Researcher: The target is a CheY subfamily protein from Cyanophyceae: MKTVLVVEDTKSDQLLVQGLLKSMGTEAVICNNADEALEWLNKNTVPDLIMLDIVMPDISGYDLCRKIRGELALEDVPIVFCSTKNEDYDRFWALRQGGNAYLIKPYSPIELMKTVKPYIS

The starting design, our first parent, is a 65-residue minibinder: QRSSLSDEEREELRRDIRSYYRFYKDFYDEYEDHGGPYGEEDFEEIIENFLDFLEELLEELEEMR

In silico complex, binder last:
């Protein structure tokens, strides 16, 4: 069973991504914020994919990505950034921050599947 | 889980889920009409299952006890 860690603070978005991943045969672990995600990653086996919302109340998804890569030394786990921002600069910047891909909300089902499927299949 | 949401929070969640349902239903209908070149069967089944999930969630959110 493939596992995706999802860091998302909005309940409806949590349920959306959980439902989409379940429809793809994948288990989603939902964390409401960066602290929950870091705690989970310290206690559990590395997930097959991490999906990070960029805009969060505590720290940005970019800051969390840096902590995952640096403080936790999880250099190989794929990270997908999720945002409402839809500019080429935002995609480029996300990849430079250590992410593997960038998804725009609300998720196109095709875009989500194409982006996520290589990491969970 | 229902006991952890206020009536106002449940109503807001219902509206969001309905919006998602309409968005993905429209997308699914457009893909069914046009047909996809690759992986069409898997994609359509996945979206159908997701729409079923959203319908079940909406039914749960409308139940009050």
């Amino acid at each position: 069973m493939k596992t995706v860690l999802v860091v998302e603070d909005t309940k409806s978005d949590q349920l959306l991504v959980q439902g989409l991943l379940k429809s793809m045969g994948t288990e989603a672990v939902i964390c409401n914020n960066a602290d929950e995600a870091l705690e989970w990653l310290n206690k559990n086996t590395v997930p097959d994919l991490i999906m990070l919302d960029i805009v969060m109340p505590d720290i940005s998804g970019y800051d969390l990505c840096r902590k995952i890569r640096g403080e936790l030394a999880l250099e190989d786990v794929p990270i997908v950034f999720c945002s409402t921002k839809n500019e080429d600069y935002d995609r480029f910047w996300a990849l430079r921050q250590g992410g593997n891909a960038y998804l725009i909300k609300p998720y196109s089902p095709i875009e989500l599947m194409k982006t996520v499927k290589p990491y969970i299949s | 889980q229902r006991s952890s949401l206020s009536d106002e929070e449940r109503e807001e969640l219902r509206r969001d889920i309905r919006s998602y349902y309409r968005f993905y239903k429209d997308f699914y209908d457009e893909y069914e009409d046009h047909g996809g070149p690759y992986g069409e069967e898997d994609f359509e089944e996945i979206i159908e299952n997701f729409l079923d999930f959203l319908e079940e969630l909406l039914e749960e959110l409308e139940e009050m006890r």

Where do they meet?

Modeller: The binder's two helices cover a largely nonpolar target patch that includes L15, L16, G19, L20, P109, I110 and M113, bordered by polar S12, D13 and S23. All structures and binding outcomes here are computed, not measured.

Researcher: Judge the L13W/Y24S/F43V variant: does binding drop?

Modeller: Yes, predicted binding drops. In the parent, L13 touches target K11, S12 and L15, Y24 hydrogen-bonds to the target's Y107 backbone, and F43 covers target P109, I110 and M113. The variant cannot be placed reliably, so the cause is unclear.

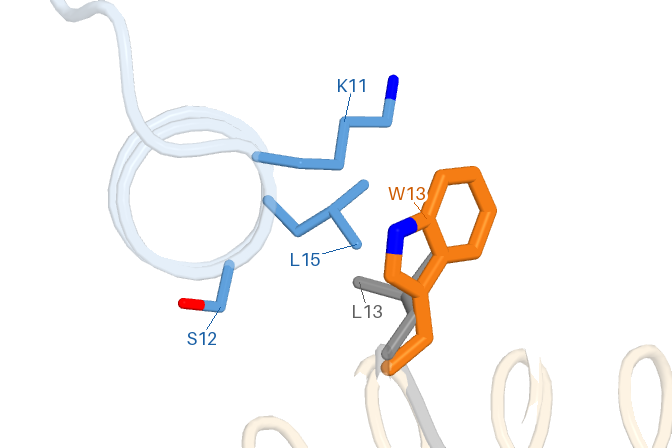
L13W beside target K11, S12 and L15, with the old side chain gray, the new one orange and target residues blue. The close-ups each come from a single predicted structure, whose polar contacts are dashed; some don't hold up in repeat predictions, and the text doesn't count them.

Researcher: Will F27V/F50L let the binder engage more strongly?

Modeller: Yes, more strongly in the prediction, and it becomes the parent. V27 in helix 1 only grazes target P109, while L50 in helix 2 still covers target L16, G19 and L20. Binder I17, E40 and N49 gain contacts, so smaller side chains may let the helices settle differently.

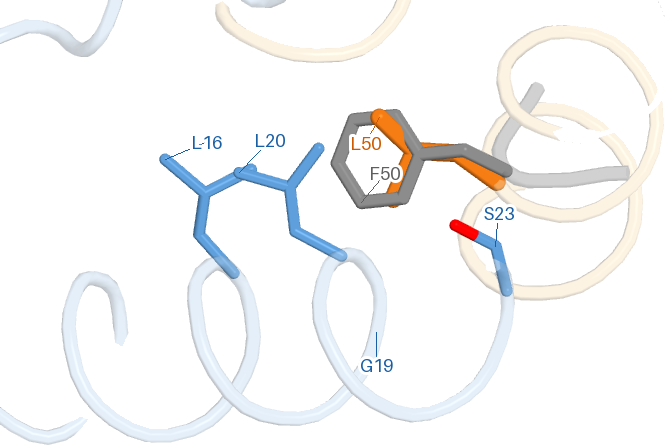
F50L beside target L16, G19, L20 and S23.

Researcher: After P37V/Y38N, how well does it bind?

Modeller: Predicted binding is about as before, so the parent stays. Loop residue 37 loses its contact with target I110, apparently at little cost, and residue 38 has no lasting contact either way.

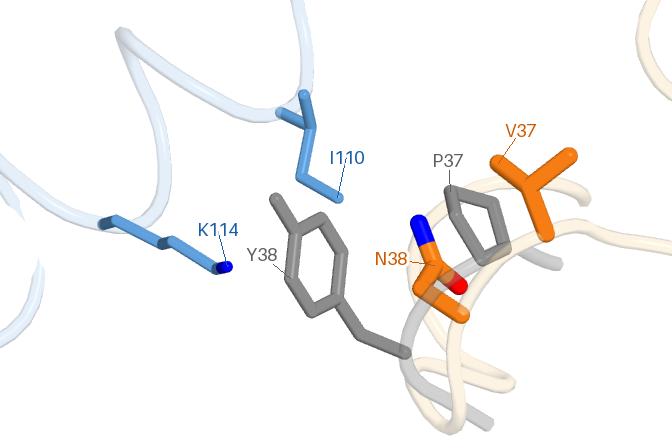
P37V/Y38N near target I110 and K114.

Researcher: Judge V27Y/N49K: does binding drop?

Modeller: No, predicted binding climbs, and both substitutions carry forward. Y27 reaches further than valine, resting on target P109 and hydrogen-bonding to S108. K49, like the asparagine, touches target S23. The ring's reach may help, but the two effects are not separated.

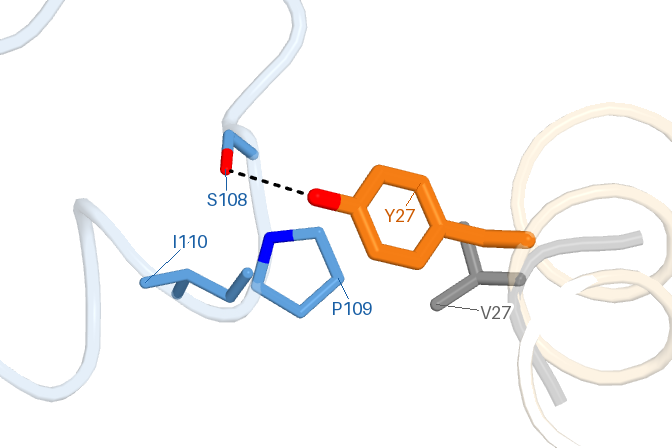
V27Y beside target S108, P109 and I110.

Researcher: Will Y27H/P37N strengthen engagement?

Modeller: No, it is modelled as weaker. H27 keeps target P109 but lacks the hydrogen bond to S108, and N37 leaves target I110. Since an earlier variant tolerates that loop loss, histidine is the likelier cause.

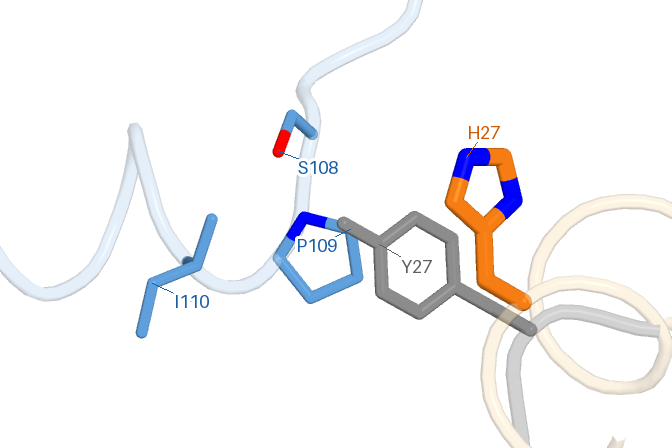
Y27H beside target S108, P109 and I110.

Researcher: How well does it bind after P37K/E55M?

Modeller: About as well, by prediction, and neither is kept. The loop again gives up target I110 without evident harm, and position 55 in helix 2 stays off the interface.

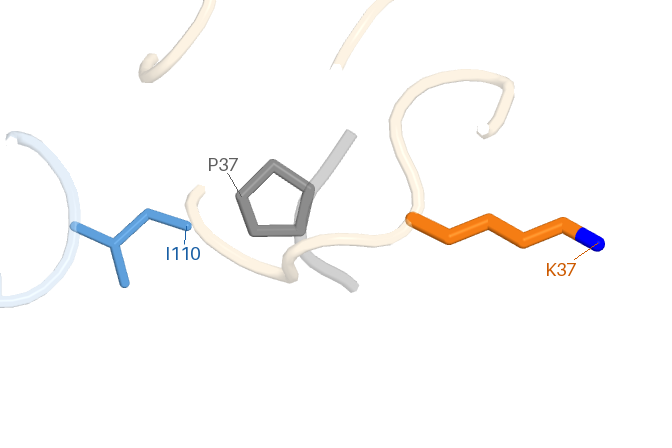
P37K near target I110.

Researcher: Judge R2F/F53Y: does binding drop?

Modeller: No, computed binding climbs, giving a new parent. Near the binder's N-terminus, F2 meets target L15, where arginine has no lasting contact. Y53 in helix 2 keeps target G19 and adds both packing and a backbone hydrogen bond with L15. Covering that leucine with rings plausibly helps.

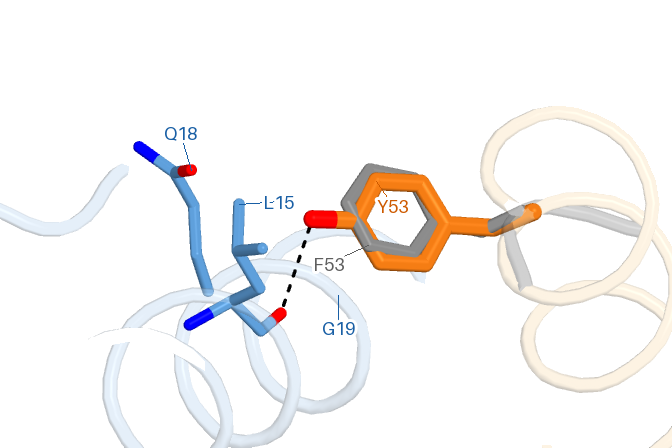
F53Y beside target L15, Q18 and G19.

Researcher: Will L13F/F23Y make it engage more strongly?

Modeller: No, far less strongly in the prediction. In helix 1, F13 retains target K11 and S12 but loses L15, and binder I17 leaves target S12. Residue 23 touches target P106 either way. A rigid ring may fit position 13 poorly, though Y23's hydroxyl could also contribute.

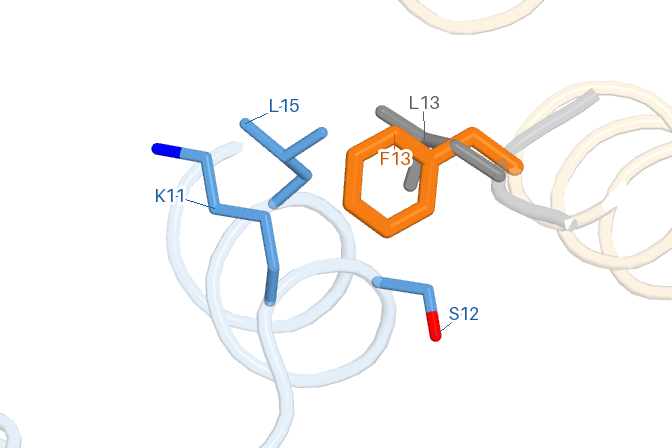
L13F beside target K11, S12 and L15.

Researcher: After Y24K/E40W/F43Y, how well does it bind?

Modeller: It is expected to bind far less well. K24 keeps the hydrogen bond to the target's Y107 backbone but loses L16. W40 meets target I110, while Y43 shifts from target P109 and I110 to M113 and K114. Losing the ring at 24 may matter, although much else rearranges.

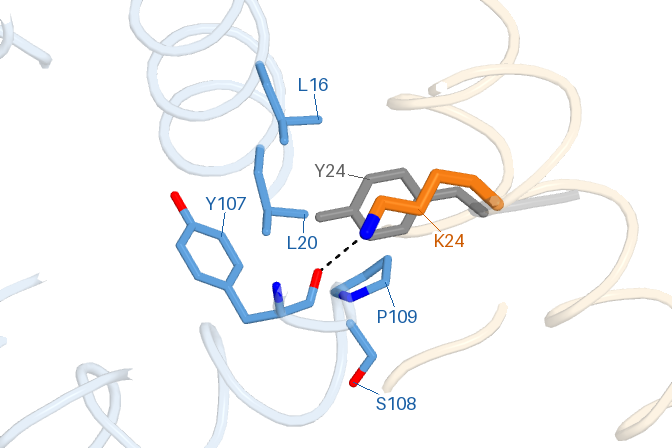
Y24K among target L16, L20, Y107, S108 and P109.

Researcher: Judge I17M/Y27V: does binding drop?

Modeller: No, predicted binding holds steady, and the parent stays. M17 in helix 1 touches target S12 and L15 just as isoleucine does. V27 keeps target P109 but loses S108. Tyrosine thus seems dispensable here, which cautions against crediting it alone for the V27Y/N49K gain.

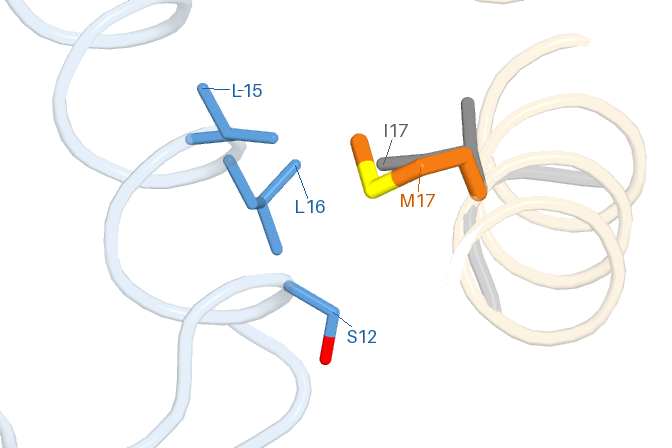
I17M beside target S12, L15 and L16.

Researcher: Will Y53F/L58I/E59K strengthen engagement?

Modeller: No, it is modelled as about equally strong and is not kept. F53 retains target G19 but loses the packing and hydrogen bond with L15, while binder positions 58 and 59 lie off the interface. The hydroxyl looks optional, hinting that F2 matters in the earlier gain.

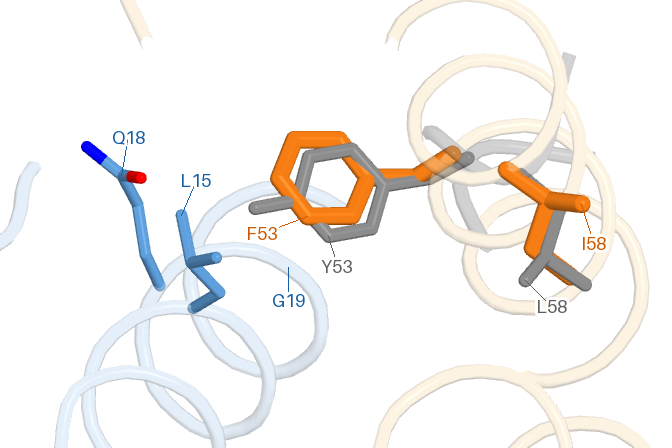
Y53F/L58I with target L15, Q18 and G19.

Researcher: How well does it bind after D16E/Y24W?

Modeller: Far less well, by prediction. E16 preserves aspartate's hydrogen bond to target S12. W24 still covers target L16 and P109 but loses the bond to the Y107 backbone, and binder F23 leaves target P106. Alongside Y24K, this suggests position 24 needs packing and hydrogen bonding together, though neither variant isolates it.

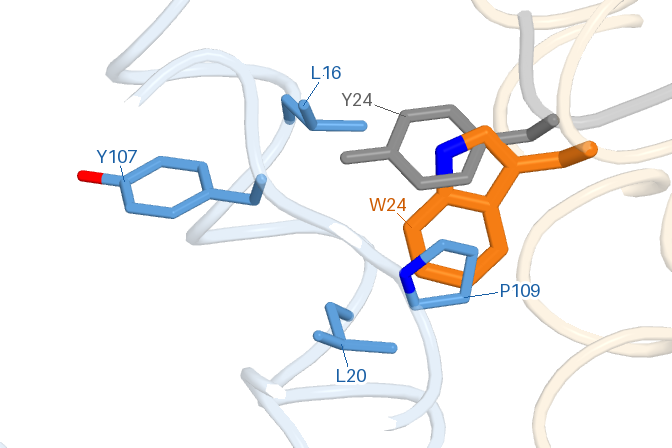
Y24W among target L16, L20, Y107 and P109.

Researcher: Judge Q1M/D42S/Y53I: does binding drop?

Modeller: Yes, computed binding drops. In the loop, neutral S42 loses aspartate's salt bridge to target K117. I53 keeps target G19 but trades L15 for K22, and M1 loses a marginal touch on target L15. The missing charge or the missing ring could be responsible.

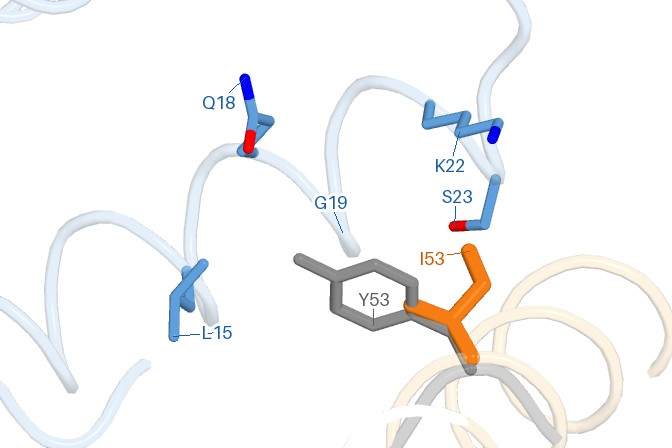
Y53I beside target L15, G19 and K22.

Researcher: Will Y24I/Y53N let it engage more strongly?

Modeller: No, predicted engagement is far weaker. Both parent tyrosines combine packing with a hydrogen bond to the target backbone, at Y107 and L15 respectively. Removing both may loosen both helices, but there is no dependable structure to confirm that.

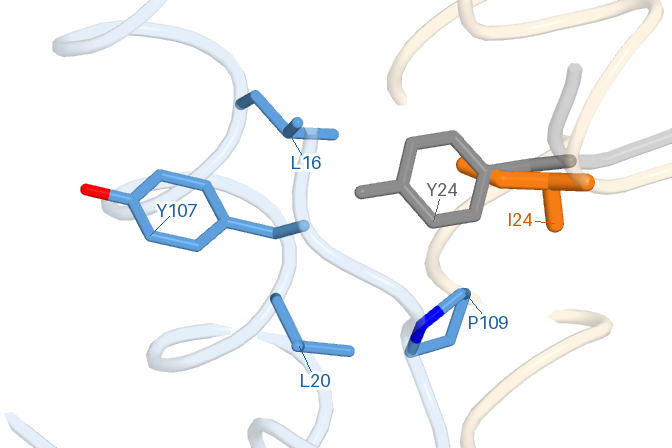
Y24I with target L16, L20, Y107 and P109.

Researcher: After L50V/L57V, how well does it bind?

Modeller: It is expected to bind less well. V50 keeps target L20 but loses L16, G19 and the backbone hydrogen bond to S23, while V57 only brushes target L15. Valine seems too short at one or both of these helix 2 positions.

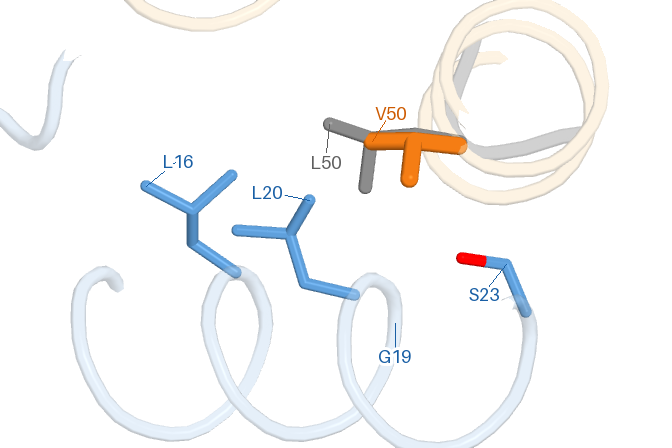
L50V beside target L16, G19, L20 and S23.

Researcher: Judge G36P/E40L/I46V: does binding drop?

Modeller: No, predicted binding climbs, and this becomes the parent. Where E40 only skims the target, L40 lies against I110, M113, K114 and K117. V46 retains target S23, M24 and M113, and P36 has no lasting contact. Leucine plausibly suits those nonpolar groups and lysine stems, though proline might also stiffen the loop.

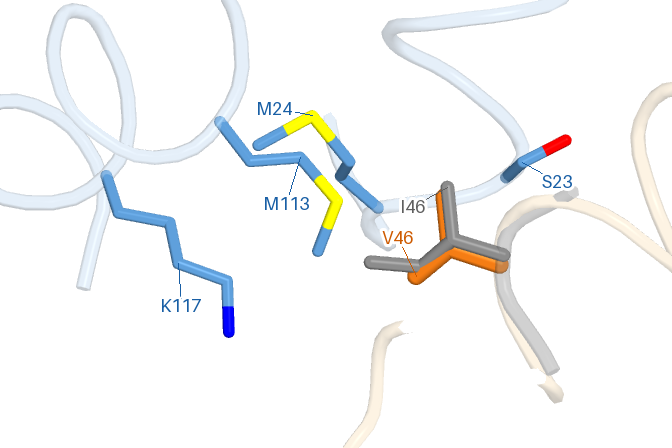
I46V beside target S23, M24, M113 and K117.

Researcher: Will F43P/E44I strengthen engagement?

Modeller: No, it is modelled as about equally strong, so the parent stays. P43 touches target P109, I110 and M113 as phenylalanine does, and I44 stays clear. Proline is often tolerated at a helix's start, and a new salt bridge from binder E41 to target K117 may offset contacts lost elsewhere.

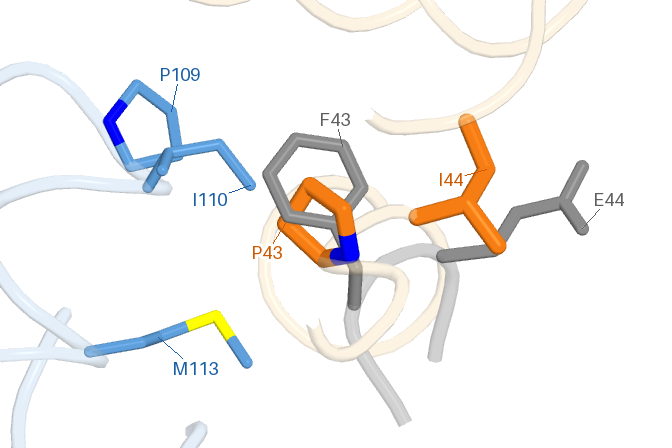
F43P/E44I beside target P109, I110 and M113.

Researcher: How well does it bind after L58I/E63A?

Modeller: About as well, by prediction, and neither is kept. Both positions lie late in helix 2, without lasting target contact before or after.

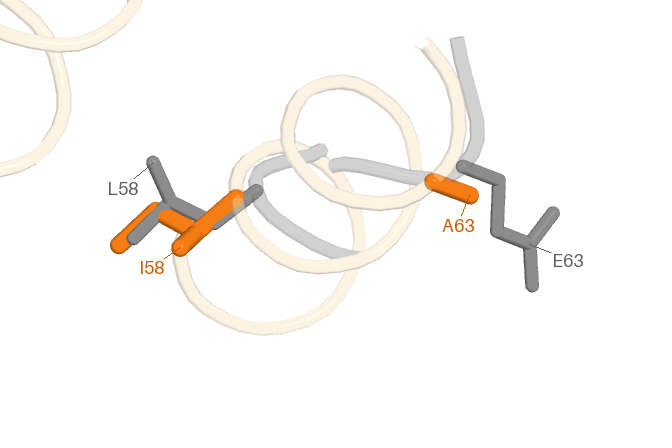
L58I/E63A, with no target residue close enough to draw.

Researcher: Judge F23M/V46R: does binding drop?

Modeller: Yes, predicted binding drops sharply. M23 keeps target P106 but loses Y107. R46 hydrogen-bonds to the target's S23 backbone but leaves M113, and binder D42 loses its salt bridge to target K117. A long, charged side chain probably suits this methionine-lined spot poorly, though losing the ring at 23 may contribute.

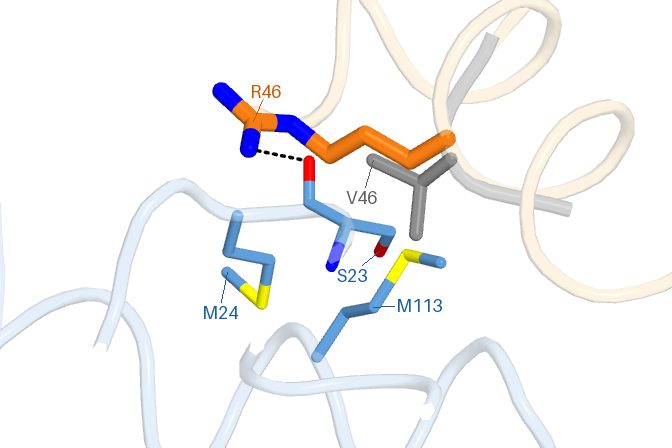
V46R beside target S23, M24 and M113.

Researcher: Which design is best overall?

Modeller: The one carrying R2F/F27Y/G36P/E40L/I46V/N49K/F50L/F53Y, predicted to bind far better than the start: QFSSLSDEEREELRRDIRSYYRFYKDYYDEYEDHGPPYGLEDFEEVIEKLLDYLEELLEELEEMR

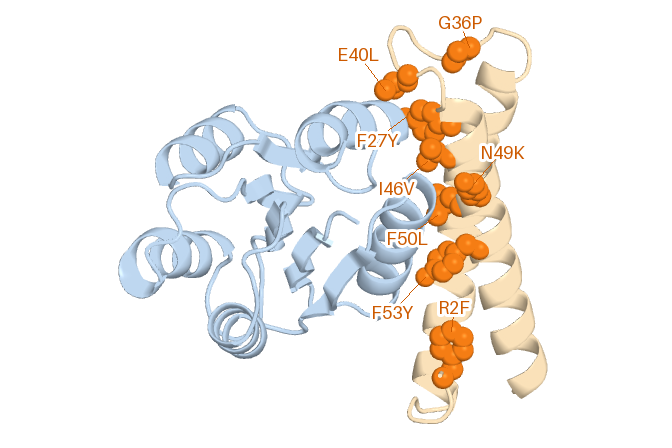
The final complex, with the target pale blue, the binder pale orange and side chains that differ from the start as orange spheres.

Researcher: What does this target want from a binder?

Modeller: The predictions favor nonpolar coverage with well-matched sizes, although grouped substitutions make each assignment an inference. At the centre, they favor binder Y24, which covers target L16 and P109 while bonding to the Y107 backbone, and L50 over target L16, G19 and L20. Around target L15, they favor binder F2, L13 and L57, with either aromatic residue, tyrosine or phenylalanine, at 53. Near target M113 and K117, they favor leucine at 40, a compact nonpolar residue at 46 and an acid at 42.

Binder F23 covers target P106 and Y107, while binder D16 and Y20 hydrogen-bond to target S12 and D13, though Y20 is never varied. Binder positions 17, 27, 37 and 43 tolerate some change. The predictions argue against replacing Y24, putting large rings at 13 or arginine at 46, shortening both 50 and 57 to valine, or removing the ring at 53 along with the charge at 42.